The starting design was a 93-residue minibinder, modelled against a TrpR-like protein of the YerC/YecD family from Bacteria candidate phyla.

Target sequence: MDMEPELNNKQMQELFDAVAQLKSSAEAKQFLRDLCTFSELNAMAERWQVAQQINKKVPYRKIAQQTGSSTATITRVAHWIHHGMGGYKLLLSRKK

Starting design: GKEEIERIAKEGKEFVRKEFGGSPNVTMHLTQVDAMMQFVASADDVDDGLAALRKFKAEFLAALRASDEYTEAAHNETIQVVDFVYNKVKALQ

Here is the predicted structure of the unmutated complex.
């Protein structure tokens, strides 16, 4: 049984399908800027930067200094890298 | 030094597995131990490390309170995990 069944509802599936059709960073910028508030975009961008820094083995104190992220944000991103759905790992492996 | 950091990290994870192995929060607590020991490892001395742990505790508990995923159990368990690590680091003095 899926532990997060709310991710399978029709609205969520349609969102994931729309994101999957994006073909460039320019299209992603257009869609995400239309879809999200600036606050939402900033939060997502912060988490992605933290994930990249963790992947590069940057010490957490330095991550906090460079990104302005709280220790909680860094810890929770680290948790999702190792125990989430594998989405961070998927995209991080493509960056190398 | 490095040997004490690795020892305390191992002890912290053992504490988490023993006390919270059945908790839905166990993997978060294991991650908390690793994160805390990262901050301690980059500290200038033991006092700086203890200050980093106090900051970690305050920030993590505040984030749990603000989270849609807050539970009283996660809050209380986090306190025990941080306090365990704090006391182990304090014992290095």

The binder lay with its second and third helices against a largely helical site. Helix 2 ran from the target's His79 and His83, past Thr75, to Tyr60 and Arg61. Helix 3 covered target Thr71 and Ala72, while binder Asp48 and Glu69 formed salt bridges with target Arg61 and Arg76, respectively. All structures and binding outcomes here are computed predictions, not measurements. Each design was made from, and compared with, the best so far, called the incumbent.

## Design 1: p.Met28Gln and p.Phe39Glu

Binder Met28 lay against target His79 and hydrogen-bonded to it through its backbone, while Phe39 rested on target Tyr60, Arg61 and Thr71. The double mutant ranked far worse, with no reliable placement on the target. Burying a charge in place of the ring may have been costly, but the mutations were not separated.

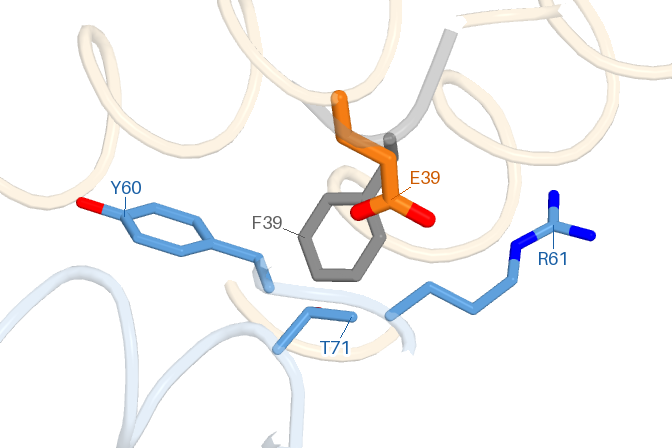
p.Phe39Glu, overlaid on the earlier pose, with the old side chain gray, the new one orange and target Tyr60, Arg61 and Thr71 blue. Throughout, dashed lines are the polar contacts of just the one model drawn; the text follows the consensus of the predictions, so the two can differ.

## Design 2: p.Phe60Asn

Binder Phe60, on helix 3, leaned on target Ala72 and Thr75. With asparagine, the design was predicted to bind far better and became the incumbent. Asn60 kept the Ala72 contact and hydrogen-bonded to Thr71, suggesting that a compact amide suited this partly polar spot better than a bulky ring.

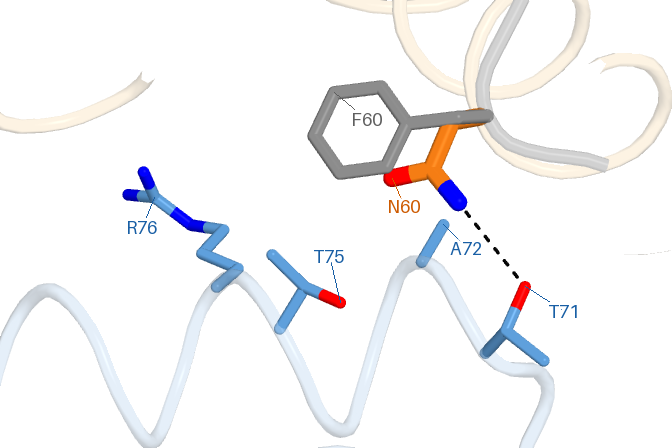
p.Phe60Asn beside target Thr71, Ala72, Thr75 and Arg76.

## Design 3: p.Glu59Gly

Binder Glu59 touched target Ser70 and hydrogen-bonded to both the backbone and side chain of Thr71. The mutation was predicted to destabilize the complex greatly. Gly59 only grazed Ala72, and binder Phe56 lost contact with Thr71. The carboxylate had probably capped the start of a target helix, where backbone NH groups need acceptors.

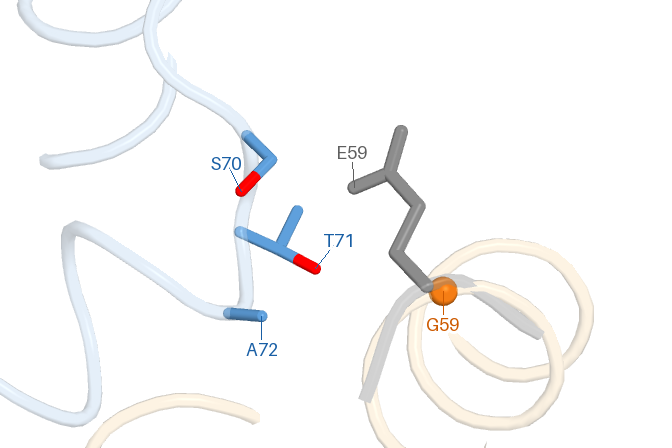
p.Glu59Gly near target Ser70, Thr71 and Ala72.

## Design 4: p.Glu59Arg

Arginine reversed the charge of binder Glu59, the partner of target Ser70 and Thr71. This design ranked far worse, and its binding arrangement was uncertain. Arginine donates hydrogen bonds, so it presumably could not replace an acceptor.

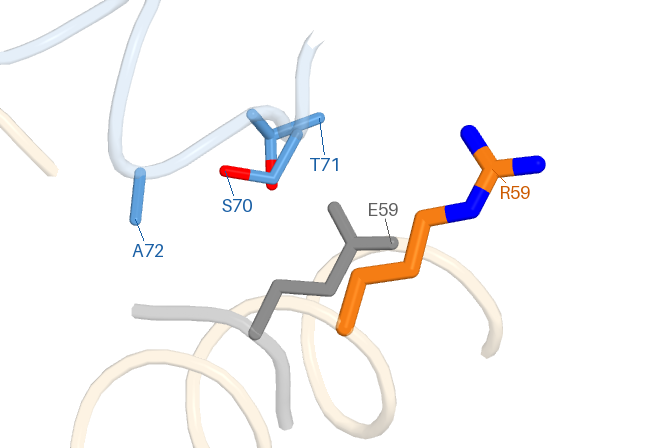
p.Glu59Arg with target Ser70, Thr71 and Ala72.

## Design 5: p.Ala35Phe and p.Ala43Leu

Binder Ala35 nestled against target Tyr60 and Thr75, and Ala43, in a loop, skimmed Arg61. Enlarging both made binding less likely, by the model. Phe35 additionally reached Thr71 and Ile74, Leu43 pressed on Arg61, and binder Gln38 and Ser42 gained hydrogen bonds, but Asp48 lost its salt bridge. Crowding may have outweighed the added contacts, though neither mutation can be singled out.

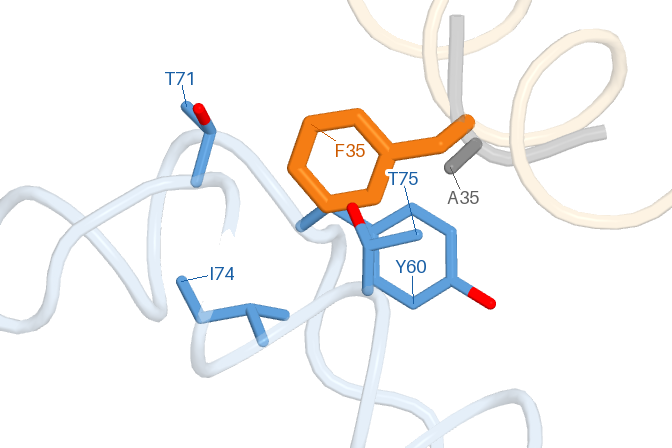
p.Ala35Phe among target Tyr60, Thr71, Ile74 and Thr75.

## Design 6: p.Asn60Glu

Binder Asn60 hydrogen-bonded to target Thr71 and touched Ala72. Glutamate there ranked worse. It gave up both contacts for a salt bridge with target Arg76, which binder Met28 now also touched. An ion pair competing with water was perhaps worth less than the short amide's fit.

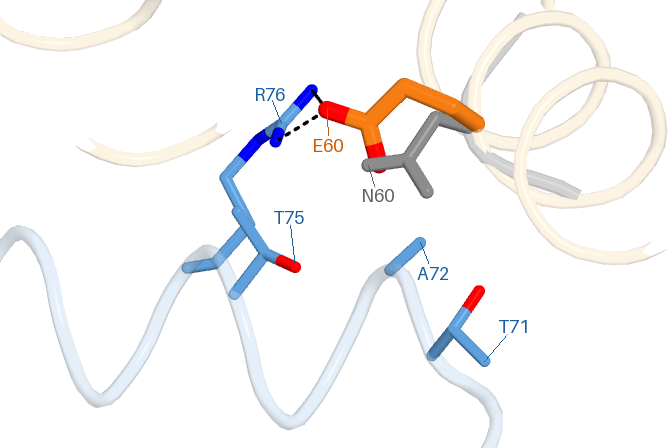
p.Asn60Glu alongside target Thr71, Ala72, Thr75 and Arg76.

## Design 7: p.Phe39His

Histidine replaced binder Phe39, which spanned target Tyr60, Arg61 and Thr71. The design was predicted to bind worse. His39 retained Tyr60 and Thr71 but lost Arg61, although binder Gln38 gained a hydrogen bond to the Tyr60 backbone. The smaller, more polar ring probably filled the space less well.

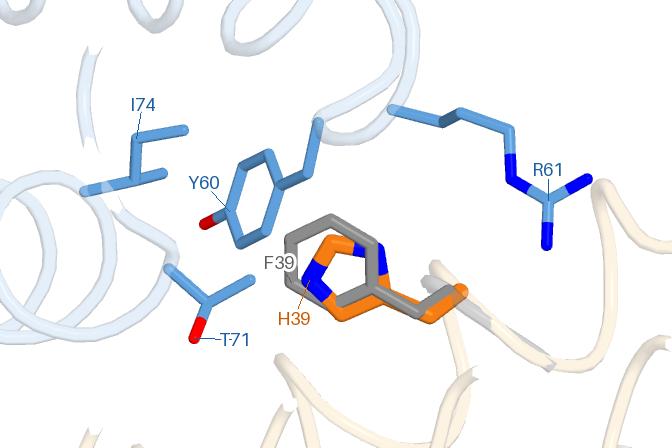
p.Phe39His amid target Tyr60, Arg61, Thr71 and Ile74.

## Design 8: p.Asp48His

Binder Asp48, on helix 3, formed a salt bridge with target Arg61. Histidine left the ranking essentially unchanged, and the incumbent stayed. His48 made no lasting contact, while binder Gln38 and Ser42 gained hydrogen bonds to target Tyr60 and Arg61. Either these compensated or the bridge had contributed little.

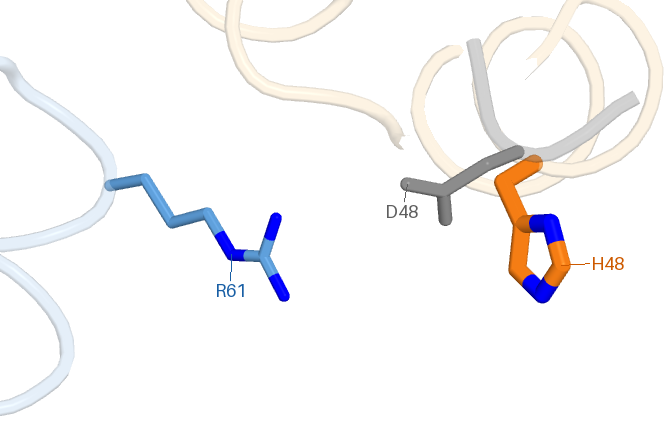
p.Asp48His near target Arg61.

## Design 9: p.Ala43Trp and p.Glu59Val

Binder Ala43 brushed target Arg61, and Glu59 engaged Ser70 and Thr71. The pair of mutations ranked far worse. Trp43 found no stable partner, and Val59 only skimmed Ser70, Thr71 and Ala72. Binder Phe39 reached target Ile74, but Ser42's packing and Asp48's salt bridge with Arg61 disappeared. Losing the glutamate could explain much of this, though tryptophan may have contributed.

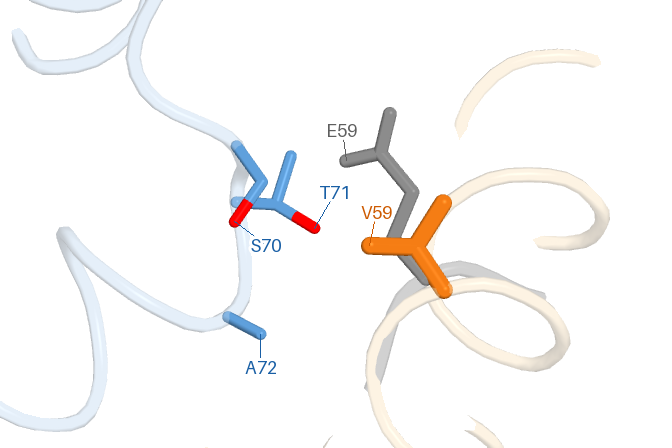
p.Glu59Val beside target Ser70, Thr71 and Ala72.

## Design 10: p.Glu59Ala

Alanine removed binder Glu59's carboxylate from target Ser70 and Thr71. By the model, binding became far less likely. Ala59 made only glancing contact with Thr71 and Ala72. Because alanine favors helices, this implicated the missing hydrogen bonds more than glycine's flexibility in design 3.

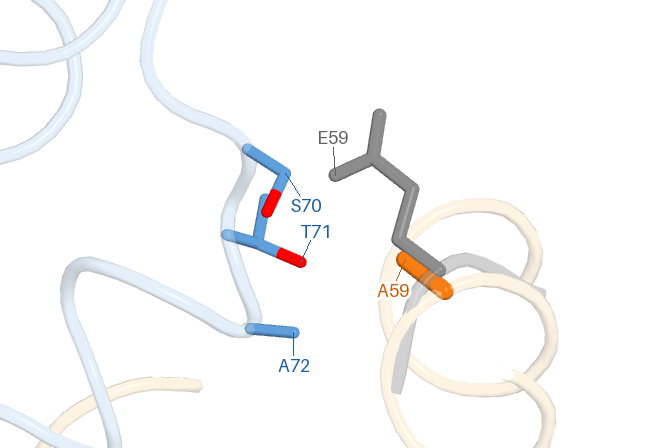
p.Glu59Ala facing target Ser70, Thr71 and Ala72.

## Design 11: p.Gln32Glu and p.Ala52Ile

Binder Gln32, on helix 2, grazed target Thr75, and Ala52, on helix 3, grazed Arg61. Together the mutations were predicted to stabilize the complex, and both entered the incumbent. Glu32 remained marginal, whereas Ile52 settled against Arg61. Binder Met28 reached Thr75, Phe39 reached Ile74, and Ser42's backbone hydrogen-bonded to Arg61. Tighter packing was a plausible cause, but neither mutation was tested alone.

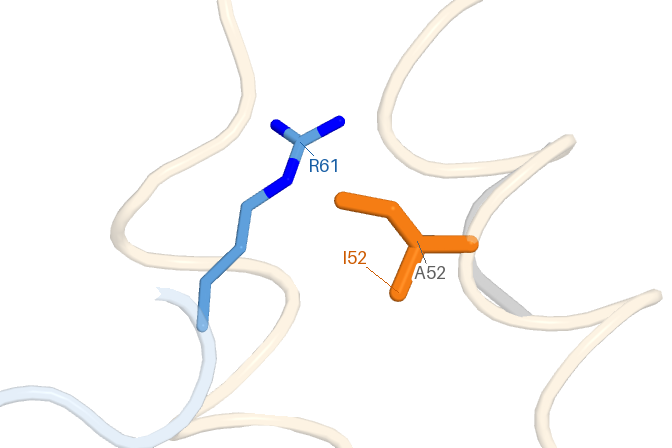
p.Ala52Ile next to target Arg61.

## Design 12: p.Glu32Trp

Binder Glu32 had only slight contact with target Thr75. Tryptophan ranked far worse. It lay against Thr75, but binder Met28 lost that contact, and the hydrogen bonds from Thr27 and Met28 to target His79 gave way to one from Thr31. The large ring seemed to shift this end of helix 2.

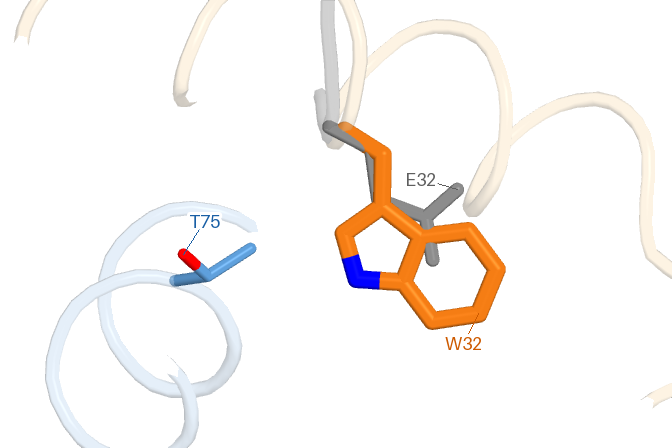
p.Glu32Trp by target Thr75.

## Design 13: p.Gln38Phe

Binder Gln38, on helix 2, rested on target Tyr60. With phenylalanine, predicted binding was far worse. Phe38 still touched Tyr60, yet Thr27 and Met28 lost their hydrogen bonds to target His79, and Met28 left Thr75. The rigid ring may have tilted the helix, disturbing distant contacts.

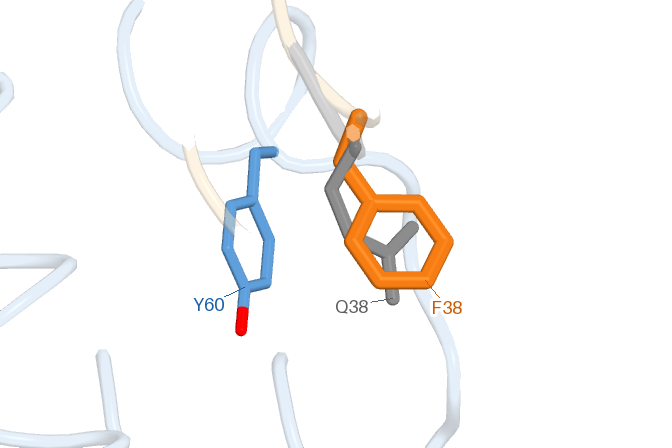
p.Gln38Phe against target Tyr60.

## Design 14: p.Phe39Lys and p.Phe56Tyr

Binder Phe39 contacted target Tyr60, Arg61, Thr71 and Ile74, while Phe56 covered Thr71 and Thr75. The mutations ranked far worse, yielding no dependable model of the complex. Lysine brought positive charge near Arg61 and tyrosine added a hydroxyl to a packed surface; either could have been responsible.

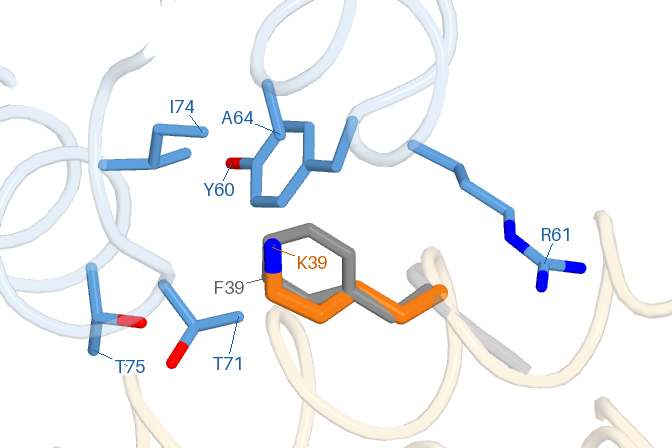
p.Phe39Lys, overlaid on the earlier pose, with target Tyr60, Arg61, Ala64, Thr71, Ile74 and Thr75.

## Design 15: p.Met28Gln and p.Asp48Met

Binder Met28 touched target Thr75 and His79, with a backbone hydrogen bond to the latter, and Asp48 paired with Arg61. This combination was predicted to bind worse. Gln28 added a hydrogen bond to His79 but left Thr75. Met48 scarcely reached Arg61, to which binder Ser42 gained a hydrogen bond. Since design 8 tolerated losing Asp48, suspicion fell on the loss of methionine's packing, without proof.

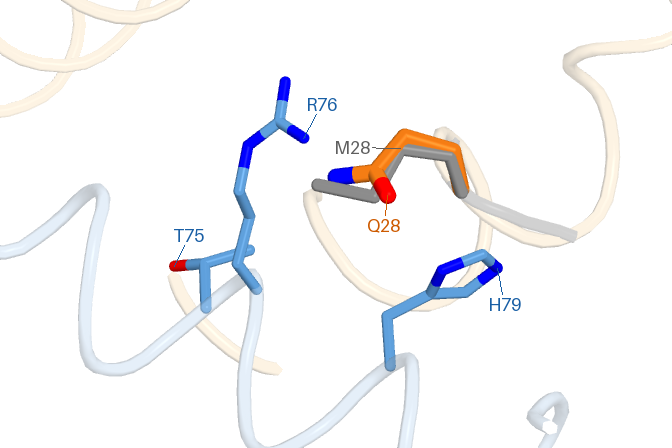
p.Met28Gln near target Thr75, Arg76 and His79.

## Design 16: p.Gln38Asn

Binder Gln38, lying on target Tyr60, was shortened by one methylene. The design ranked better and became the incumbent. Asn38 kept the packing and hydrogen-bonded to the Tyr60 backbone. Glutamine had made that bond in some earlier designs without an overall gain, so the shorter amide perhaps formed it with less strain.

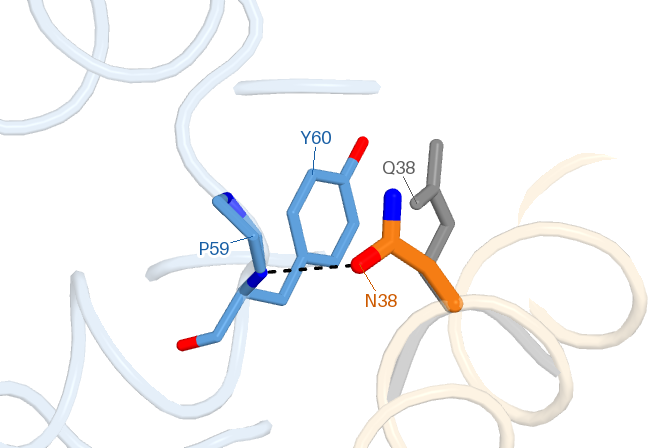
p.Gln38Asn beside target Pro59 and Tyr60.

## Design 17: p.Phe56Ser

Binder Phe56 covered target Thr71 and Thr75. Serine was predicted to destabilize the complex. Ser56 touched only Thr71, binder Phe39 lost Ile74, and Asn60's hydrogen bond moved from Thr71 to the Ala72 backbone. The ring had probably both filled space and positioned its neighbors.

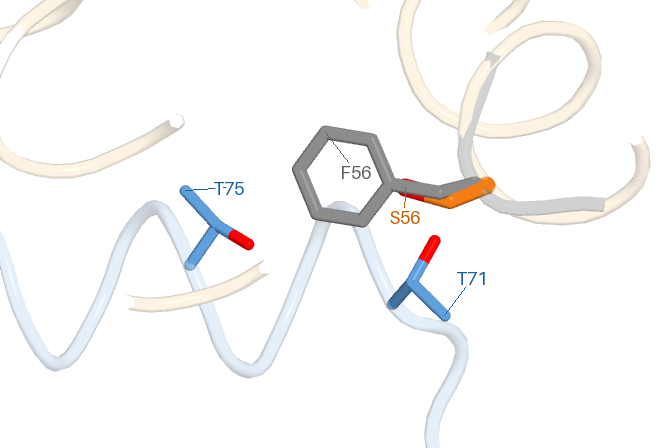
p.Phe56Ser with target Thr71 and Thr75.

## Design 18: p.Glu59Lys

Lysine replaced binder Glu59, which still touched target Ser70 and hydrogen-bonded to Thr71. The design ranked worse. Lys59 merely brushed Thr71 and Ala72, consistent with a need for an acceptor. The contacts did not explain why this setback was milder than others at this position.

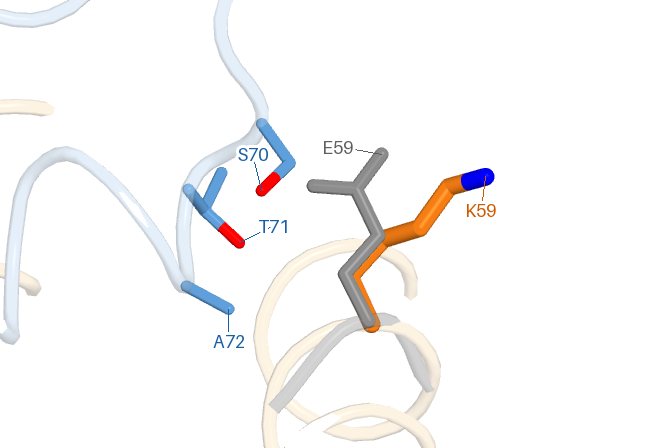
p.Glu59Lys near target Ser70, Thr71 and Ala72.

## What the target wants from a binder

The overall best was design 16, carrying p.Gln32Glu, p.Gln38Asn, p.Ala52Ile and p.Phe60Asn. It ranked far better than the start, with a confidently predicted interface.

Final design: GKEEIERIAKEGKEFVRKEFGGSPNVTMHLTEVDAMMNFVASADDVDDGLAILRKFKAENLAALRASDEYTEAAHNETIQVVDFVYNKVKALQ

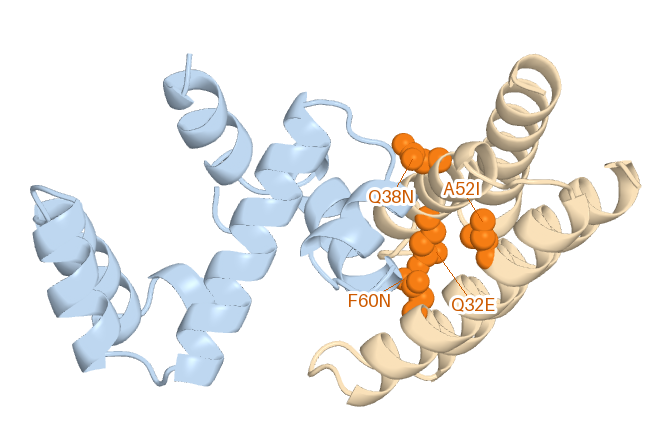
The final complex, with the target pale blue, the binder pale orange and the mutated side chains as orange spheres.

The predictions favored glutamate at binder position 59, accepting hydrogen bonds from target Thr71, and short amides at 38 and 60, bonding to the target's Tyr60 backbone and Thr71. They favored phenylalanines at 39 and 56 over the surface formed by target Tyr60, Thr71, Ile74 and Thr75. With less certainty, because these mutations came in pairs, they favored methionine at 28, a small residue at 35, and isoleucine at 52 together with glutamate at 32. Binder Thr27 and Thr31, by target His79, and Ser42 and Glu69, by Arg61 and Arg76, also held the modelled interface but were never varied.

The predictions argued against bulky aromatics at binder positions 32, 38 and 60, smaller or more polar residues at 39 and 56, and every replacement tried for Glu59. Salt bridges offered no sure benefit: the one at 48 proved dispensable in the model, and gaining one at 60 did not repay the loss of a well-placed amide.